A nanobody against a cyanobacterial restriction endonuclease

The starting design was a nanobody whose three CDR loops and adjoining framework lay across helices and loops of a restriction endonuclease from Cyanophyceae. Nothing was measured in a laboratory: every structure and outcome was computed. Numbering runs sequentially along each chain, without an antibody scheme.

Target sequence: MITNHNQLLENQEIIRPIDGVDFPLVGSAIAKALAKYLGSIYEDQTWFTNCLAQVGAKALKIEYAFDYSITNSNSLEEEALKCMLLGALENYARSRNIHEIIQPFLQGEKSLQLEAEYFKKWLPSIQDTSQIIGIVPRTWQTVANQVSGNITCNASYPLSEYLGGADCQIIAGNTLIDVRTTAKKRPFSLENFYQQISYVLLDSNDTYSINQLVWFYSRQQSVFFYPTNKIFRDLQATREEFKKMILDNYHINRLAEQNKCLYLPQ

Starting binder: EVQLLESGGGEVQPGGSLRLSCAASGFKSRKRVMHWYRQAPGKQREWVSTIDRKGKTYYAESVKGRFTISRDNAKNTLYLQMSSLRAEDTAVYYCARPRRRNRPGFVWGQGTLVTVKP

Co-folded model of the target and the binder:
């Protein structure tokens, strides 16, 4: 699986980053752009319900920034800016760090204009995000017939708190989607694979009934699709074993933190 | 019963134009996302164009600027206006929509053949 991804991807012509790009912000923006697009084509008008961007906007008392950002756009550049704002609001919800791009809304601005002097520094990221957004429909359509609606952004899992707040980027129906926005020629790794696997296993109550995985490589304009029955022989048994390992490690670590005089073997 | 019936295919010279139609029955096409796909001989079916419920349109890069997707709500019909046709546009063209109840897979029509003669 891992070797096959990289072997197929390394010969693809990639969308190269623009100089001066805020890579984390662009990556977050592309994940939001995909979620918005999936909401459109799978006829889900509530794709944004309970998303972390909304939580972040509410916490900052700038809900109108969120409301602006989920609306339709007249250009790819406007859509890129909106997706970057959603990414920044979500980041605040996760980390309490205020990204500079949301500053005008904190000062009462109800909308953003691309020509504003304030946003001149973000132009490379807007342009980079715009070129990637433009290829999302073509790239997704290779698997569109195999996926369904009910879009969930930033799904919450019962075991995620024991791992320090793990969550996935997008669930579409029963499909777990990992969005990768990187210029690497060999972007897939064992760490990436196990991270996706862990999200399936963290859903210990099978709330989302995940039965297929997707890796979306935005700059490589490629998507990989795998049914979970080609990955797990017995998903539920694997979930129970994974749950036990997490809880055992969590309890051991908390005991060690609470009792520094505890003499554990090394 | 839900049905999609394509028509308007035929033979055309390079640089020519055709308008494909997809008559929908059993549902209202204006309330659904609608797609055009095509399949050339010996190749996989590939996406051509999409029109969403709000009327926003999307195109494959190979057809952008040459093809226009639209629909006529009164006739419950989806269209693909094709211009500046090339030999590589030769394919069976299919219309499609998502299934109800958020199930994977599309409802497909029978297809209509477009042949661009060299």
């Amino acid at each position: 699986m891992i070797t096959n991804h990289n072997q197929l991807l390394e010969n693809q012509e990639i969308i190269r980053p623009i100089d001066g790009v805020d890579f984390p912000l662009v990556g977050s923006a592309i994940a939001k752009a995909l979620a918005k697009y999936l909401g459109s084509i799978y006829e889900d008008q509530t794709w944004f319900t309970n998303c972390l961007a909304q939580v972040g906007a509410k916490a900052l008392k700038i809900e109108y920034a969120f409301d602006y950002s989920i609306t339709n756009s007249n250009s790819l550049e406007e859509e890129a800016l909106k997706c970057m704002l959603l990414g920044a609001l979500e980041n605040y919800a996760r980390s309490r760090n205020i990204h500079e791009i949301i500053q005008p809304f904190l000062q009462g601005e109800k909308s953003l204009q691309l020509e504003a002097e304030y946003f001149k520094k973000w132009l490379p990221s807007i342009q980079d995000t715009s070129q990637i957004i433009g290829i999302v429909p073509r790239t997704w359509q290779t698997v569109a017939n195999q996926v369904s609606g009910n879009i969930t952004c930033n799904a919450s899992y019962p075991l995620s708190e024991y791992l320090g707040g793990a969550d996935c980027q997008i669930i579409a129906g029963n499909t777990l989607i990992d969005v990768r926005t990187t210029a690497k020629k060999r972007p897939f790794s064992l760490e990436n694979f196990y991270q996706q696997i862990s999200y399936v296993l963290l859903d210990s109550n099978d709330t989302y009934s995940i039965n297929q995985l997707v890796w979306f490589y935005s700059r490589q304009q490629s998507v990989f699709f795998y049914p979970t029955n080609k990955i797990f022989r017995d998903l539920q048994a694997t979930r129970e074993e994974f749950k036990k390992m997490i809880l055992d490690n969590y309890h051991i670590n908390r005991l060690a933190e609470q009792n520094k005089c505890l003499y554990l073997p090394q | 019963e839900v049905q999609l019936l394509e028509s308007g295919g035929g033979e055309v010279q390079p640089g020519g134009s055709l308008r494909l139609s997809c008559a929908a029955s059993g549902f209202k096409s204006r309330k659904r996302v609608m797609h055009w796909y095509r399949q050339a001989p010996g190749k996989q079916r590939e996406w051509v164009s999409t029109i969403d419920r709000k009327g926003k349109t999307y195109y494959a890069e190979s057809v952008k600027g040459r093809f226009t997707i639209s629909r006529d709500n009164a006739k419950n019909t989806l269209y693909l206006q094709m211009s500046s046709l090339r030999a590589e546009d030769t394919a069976v063209y299919y219309c499609a929509r998502p299934r109800r109840r958020n199930r994977p897979g599309f409802v497909w029509g029978q297809g209509t053949l477009v042949t661009v003669k060299p």

Binder Arg32, Val33 and Arg53 gathered around target Glu43, with Arg32 forming a salt bridge. Binder Trp47 and Tyr58 rested on the target helix bearing Pro137, while CDR3 followed the target loop from Ala144 to Gly149, secured by backbone hydrogen bonds. This design served as the current lead until a variant surpassed it.

The first variant combined p.Val33Ile, p.His35Tyr and p.Pro104Ile. Val33 had packed against target Ile41 and Glu43, His35 had grazed target Gln141, and Pro104 had rested on target Gln146 and Val147. Here the mutations sharply lowered predicted binding. No reliable pose emerged; the larger side chains may have crowded the interface, but none could be blamed individually.

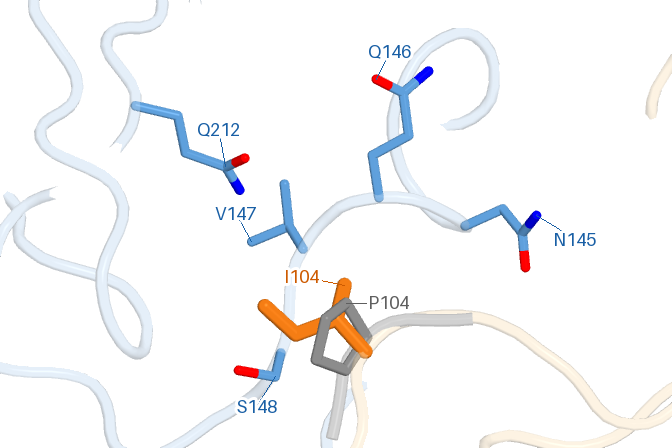
The p.Pro104Ile mutation is laid onto the earlier pose, old side chain gray and new orange, with target Asn145 to Ser148 and Gln212 in blue. Here and below, any dashes link polar atoms that lie close in one sampled model; the description keeps to bonds found in a majority of the models.

In CDR3, p.Asn102His replaced a residue that touched target Gly149 and made a backbone hydrogen bond to target Ser148. For this variant, the predicted strength of binding shrank. The binder could not be placed with confidence, so a poor fit of the bulkier ring remained a conjecture.

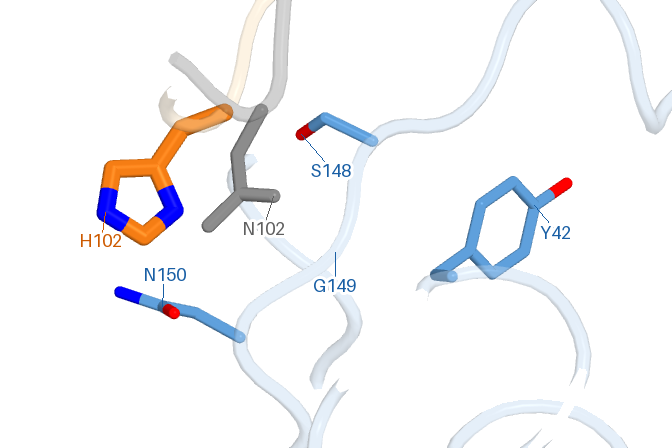
The p.Asn102His mutation is shown with target Tyr42, Ser148, Gly149 and Asn150.

The pair p.Arg53Lys and p.Pro104Ala altered an arginine lying against target Glu43 and the proline on target Gln146 and Val147. In predicted binding, they made the binder inferior to the current lead. No dependable pose showed why, although both mutations reduced the surface available for packing.

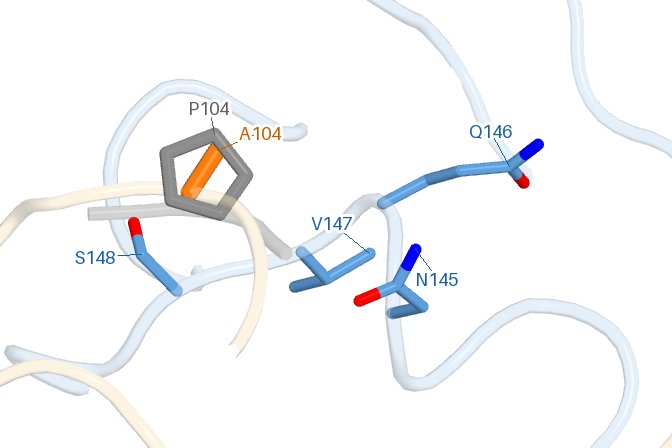
The p.Pro104Ala mutation is shown with target Asn145 to Ser148.

Next came p.Arg101Lys and p.Arg103Ser in CDR3, where Arg101 had no steady partner and Arg103 only brushed target Ser148. Here the mutations raised predicted binding, and both were kept. Lys101 formed a salt bridge with target Asp44, Ser103 remained marginal, and binder Pro104 gained packing on target Ser148. The new charge pair was a plausible contributor, though neither mutation was tested alone.

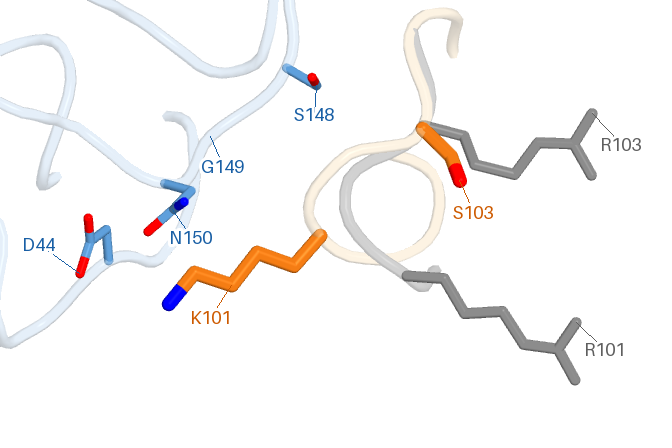
The p.Arg101Lys and p.Arg103Ser mutations appear with target Asp44 and Ser148 to Asn150.

In CDR2, p.Asp52Leu replaced an aspartate hydrogen-bonded to target Ser40. For this variant, the computed strength of binding grew, and it became the current lead. Leu52 packed against the same serine. Burying a carboxylate means stripping away tightly held water, a cost the hydrogen bond may not have repaid.

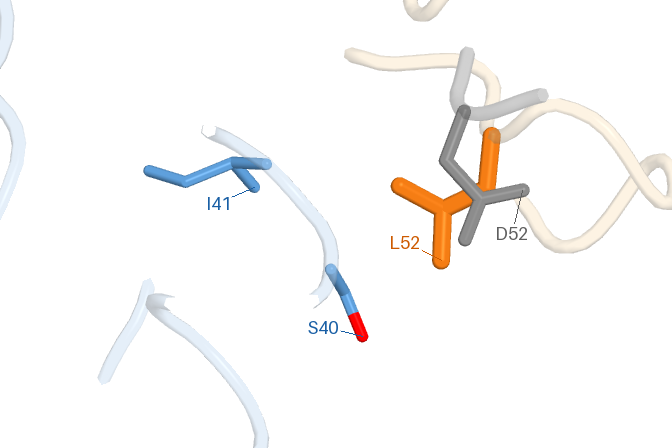
The p.Asp52Leu mutation is shown with target Ser40 and Ile41.

Nearby, p.Lys54Asn changed a residue that just reached target Asn72. In modelled binding, it made the binder superior to the current lead, and it was retained. Asn54 touched that residue just as lightly, so the contacts did not explain the gain.

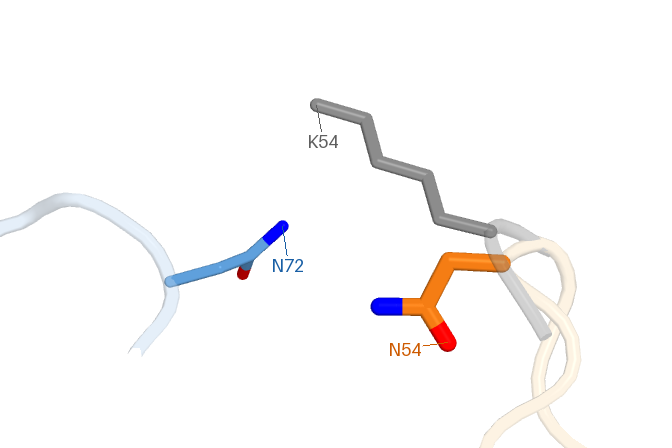
The p.Lys54Asn mutation is shown with target Asn72.

A CDR3 variant carried p.Pro98Tyr, p.Arg100Gly and p.Asn102Asp. Pro98 had lain against target Glu43 and Asn102 against target Asn150, while Arg100 had no consistent contact. Here the mutations greatly lowered predicted binding. No convincing pose remained, leaving altered loop shape and a more negative charge as possible causes.

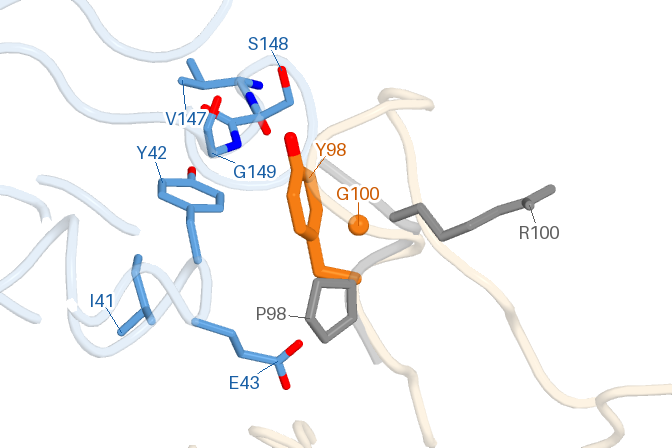
The p.Pro98Tyr and p.Arg100Gly mutations are laid onto the earlier pose beside target Ile41 to Glu43 and Val147 to Gly149.

The single mutation p.Lys56Leu replaced a CDR2 lysine with no lasting target contact. For this variant, the expected strength of binding shrank markedly. Leu56 also found no partner, although binder Asn54 gained a hydrogen bond to target Asn72. The contacts left the loss unexplained.

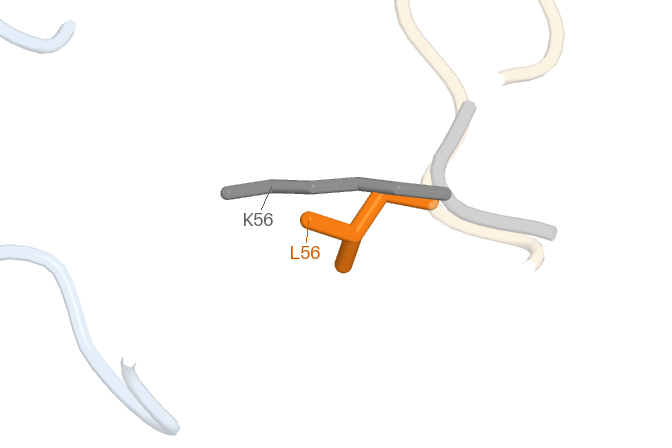
The p.Lys56Leu mutation is shown, with no target residue near enough to draw.

Then p.Thr57Ile was combined with p.Pro98Tyr and p.Arg100Gly. Of the old residues, only Pro98 had a steady contact, with target Glu43. In predicted binding, the variant was superior to the current lead and replaced it. Tyr98 packed against target Tyr42, Glu43 and Ser148 and hydrogen-bonded to the backbone of target Gly149. Ile57 made no steady contact, and Gly100 skimmed target Ser148, on which binder Pro104 no longer packed. The tyrosine plausibly helped by bridging two target segments. Comparison with the earlier trio cast suspicion on p.Asn102Asp, although p.Thr57Ile also distinguished them.

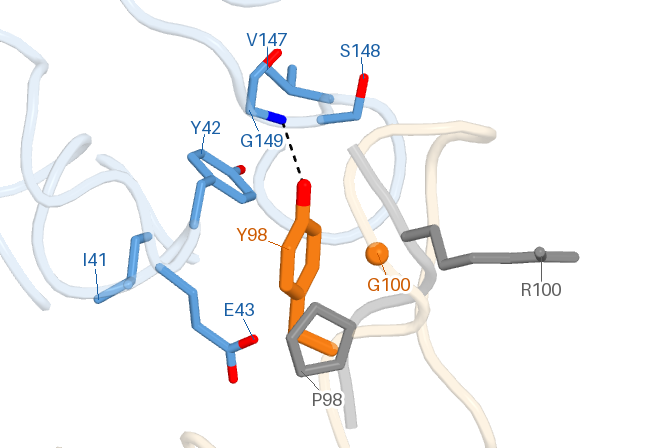
The p.Pro98Tyr and p.Arg100Gly mutations appear with target Ile41 to Glu43 and Val147 to Gly149.

In CDR1, p.Val33Ala shortened a residue that packed against target Ile41 and Glu43 and made a backbone hydrogen bond to the latter. Here the mutation steeply lowered computed binding. Ala33 made only glancing contacts, the pose shifted, and binder Glu61 lost a salt bridge to target Arg138. Valine's branched side chain probably helped seat the binder in this orientation.

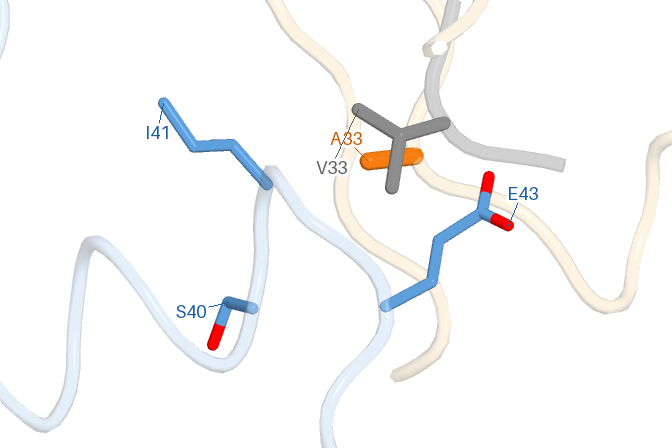
The p.Val33Ala mutation is shown with target Ser40, Ile41 and Glu43.

Another variant joined p.Ser29Phe and p.Arg30Ser in CDR1 with p.Asn102Asp, all at positions then lacking steady target contacts. Its predicted strength of binding shrank greatly, and no trustworthy pose was found. Binder Asp102 had again accompanied a large loss, perhaps through repulsion from target Glu43 and Asp44, but its effect was never isolated.

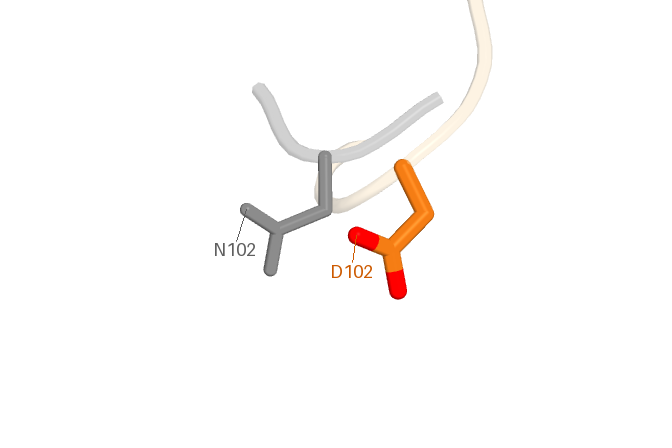
The p.Asn102Asp mutation is laid onto the earlier pose, with no target residue near enough to draw.

The mutations p.Val33Ala and p.Lys56Leu returned together with p.Phe106Leu. Val33 still lay on target Ile41 and Glu43, Lys56 had no partner, and Phe106 rested on target Ala144 and Asn145. In modelled binding, the combination was superior to the current lead and was carried forward. The pose shifted, and Leu56 now nestled against target Ser73, Ser75, Leu76 and Glu79. Ala33 packed on target Ile41, Leu106 only grazed target Ala144, and binder Arg53 traded target Glu43 for a hydrogen bond to target Gln45. Two of these mutations had been very costly alone. Smaller side chains at 33 and 106 may have let the binder settle where Leu56 could bury its nonpolar surface.

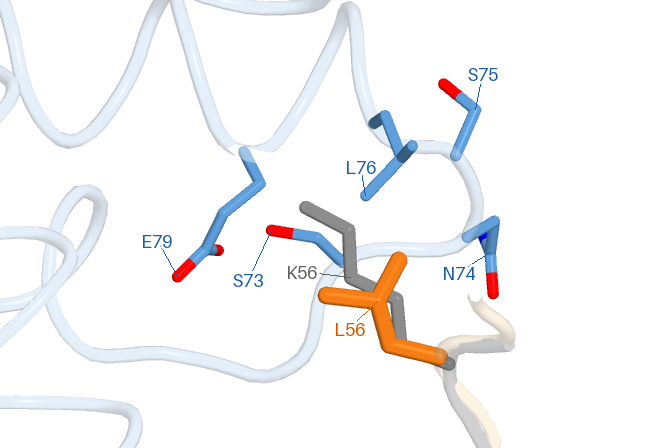
The p.Lys56Leu mutation appears with target Ser73 to Leu76 and Glu79, the old binder laid onto the new pose.

The next variant comprised p.Leu52Gly, p.Tyr98Ala and p.Pro104Ala. Leu52 had touched target Tyr37 and Ser40; Tyr98, target Ile41, Tyr42, Trp140 and Ala144; and Pro104, target Asn145 to Ser148. Here the mutations lowered predicted binding. Gly52 scarcely reached the target and Ala98 lost target Trp140 and Ala144, whereas Ala104 stayed on its loop. Binder Arg97 also lost its salt bridge to target Glu43. New backbone hydrogen bonds apparently failed to offset these losses.

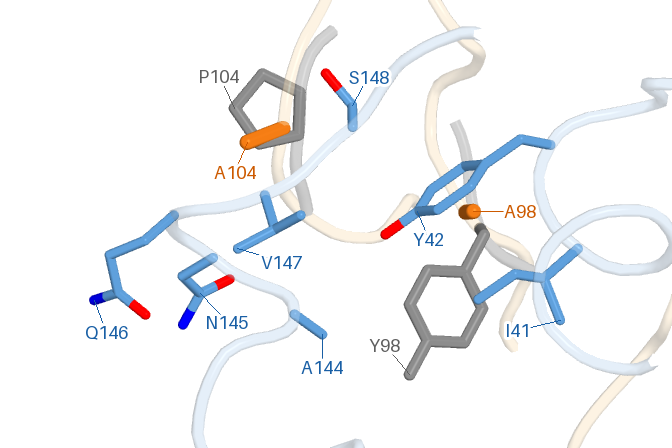
The p.Pro104Ala and p.Tyr98Ala mutations appear with target Ile41, Tyr42 and Ala144 to Ser148.

Then came p.Tyr58Met, p.Ser103Tyr and p.Pro104Tyr. Tyr58 had covered target Leu76, Ile133, Gly134 and Pro137, Ser103 had brushed target Ser148, and Pro104 had lined target Asn145 to Ser148. For this variant, the computed strength of binding shrank severely. Without a credible pose, loss of the ring at 58 could not be separated from possible crowding in CDR3.

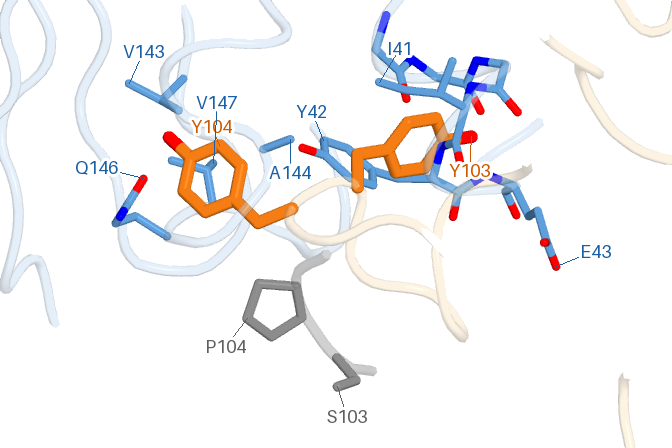
The p.Pro104Tyr and p.Ser103Tyr mutations are laid onto the earlier pose, with target residues including Leu38 to Glu43, Gln146 and Val147.

On its own, p.Pro104Ile changed the proline lying along target Asn145 to Ser148. In predicted binding, it left the binder on par with the current lead, and it was not adopted. Ile104 kept those partners except target Val147, while several contacts elsewhere rearranged. An aliphatic side chain seemed able to stand in for the ring.

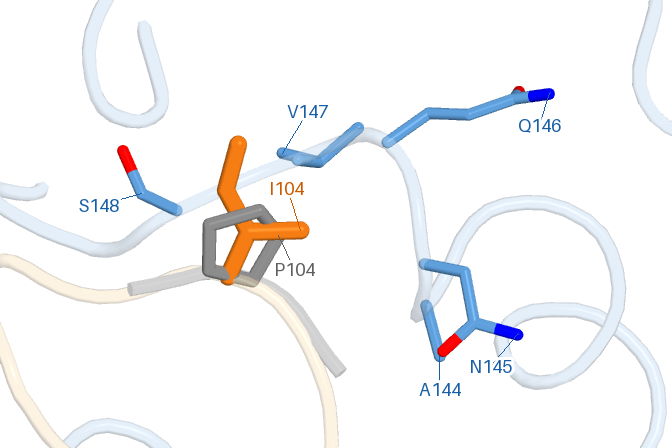
The p.Pro104Ile mutation is shown with target Ala144 to Ser148.

A further variant combined p.Leu56Tyr, p.Tyr58His and p.Lys101Asn. Leu56 and Tyr58 had both packed around target Leu76, while Lys101 had paired its backbone with those of target Tyr42 and Gly149. Here the mutations strongly lowered expected binding. Tyr56 retained only target Ser75, His58 only target Pro137, and Asn101 only faint contacts. The loss probably reflected a poorer fit across these patches, with no single cause established.

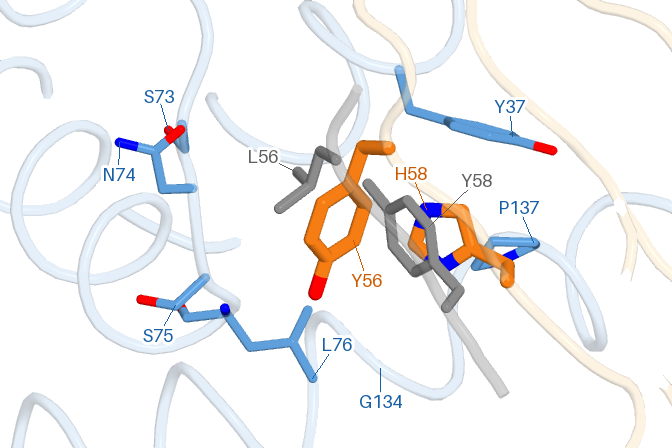
The p.Leu56Tyr and p.Tyr58His mutations appear with target Tyr37, Ser73 to Leu76, Gly134 and Pro137.

In CDR3, p.Ser103Leu replaced the serine that lightly touched target Ser148. For this variant, the predicted strength of binding persisted, and the current lead stood. Leu103 was equally peripheral, suggesting that its added nonpolar surface had little to cover.

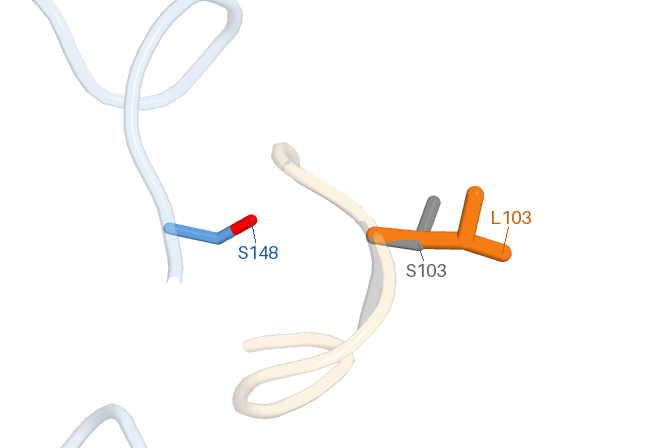
The p.Ser103Leu mutation is shown with target Ser148.

The best design, predicted to bind far better than the start, carried p.Val33Ala, p.Asp52Leu, p.Lys54Asn, p.Lys56Leu, p.Thr57Ile, p.Pro98Tyr, p.Arg100Gly, p.Arg101Lys, p.Arg103Ser and p.Phe106Leu. Its interface was modelled with confidence.

Final binder: EVQLLESGGGEVQPGGSLRLSCAASGFKSRKRAMHWYRQAPGKQREWVSTILRNGLIYYAESVKGRFTISRDNAKNTLYLQMSSLRAEDTAVYYCARYRGKNSPGLVWGQGTLVTVKP

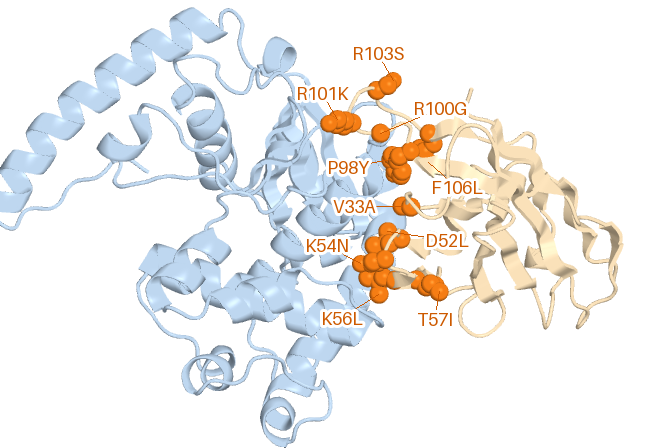
The final complex shows the target in pale blue and the binder in pale orange, with side chains changed from the start as orange spheres.

Against this target, the predictions favored leucine at binder position 52 on target Tyr37 and Ser40, leucine at 56 and tyrosine at 58 around target Leu76, and tyrosine at 98 among target Ile41, Tyr42 and Trp140. Binder Arg32 and Arg97 supplied positive charge to target Glu43, framework Trp47 and Tyr37 covered the target helix from Pro137 to Gln141, and binder Lys101 and Gly105 provided backbone hydrogen bonds. Position 104 accepted proline or isoleucine, and 103 serine or leucine.

The predictions disfavored histidine at binder position 102 and, less certainly, aspartate there, as well as combinations that trimmed 52 and 98 or replaced Tyr58. Alanine at 33 and leucine at 56 were disfavored singly, and were favored only together with leucine at 106, in a shifted pose.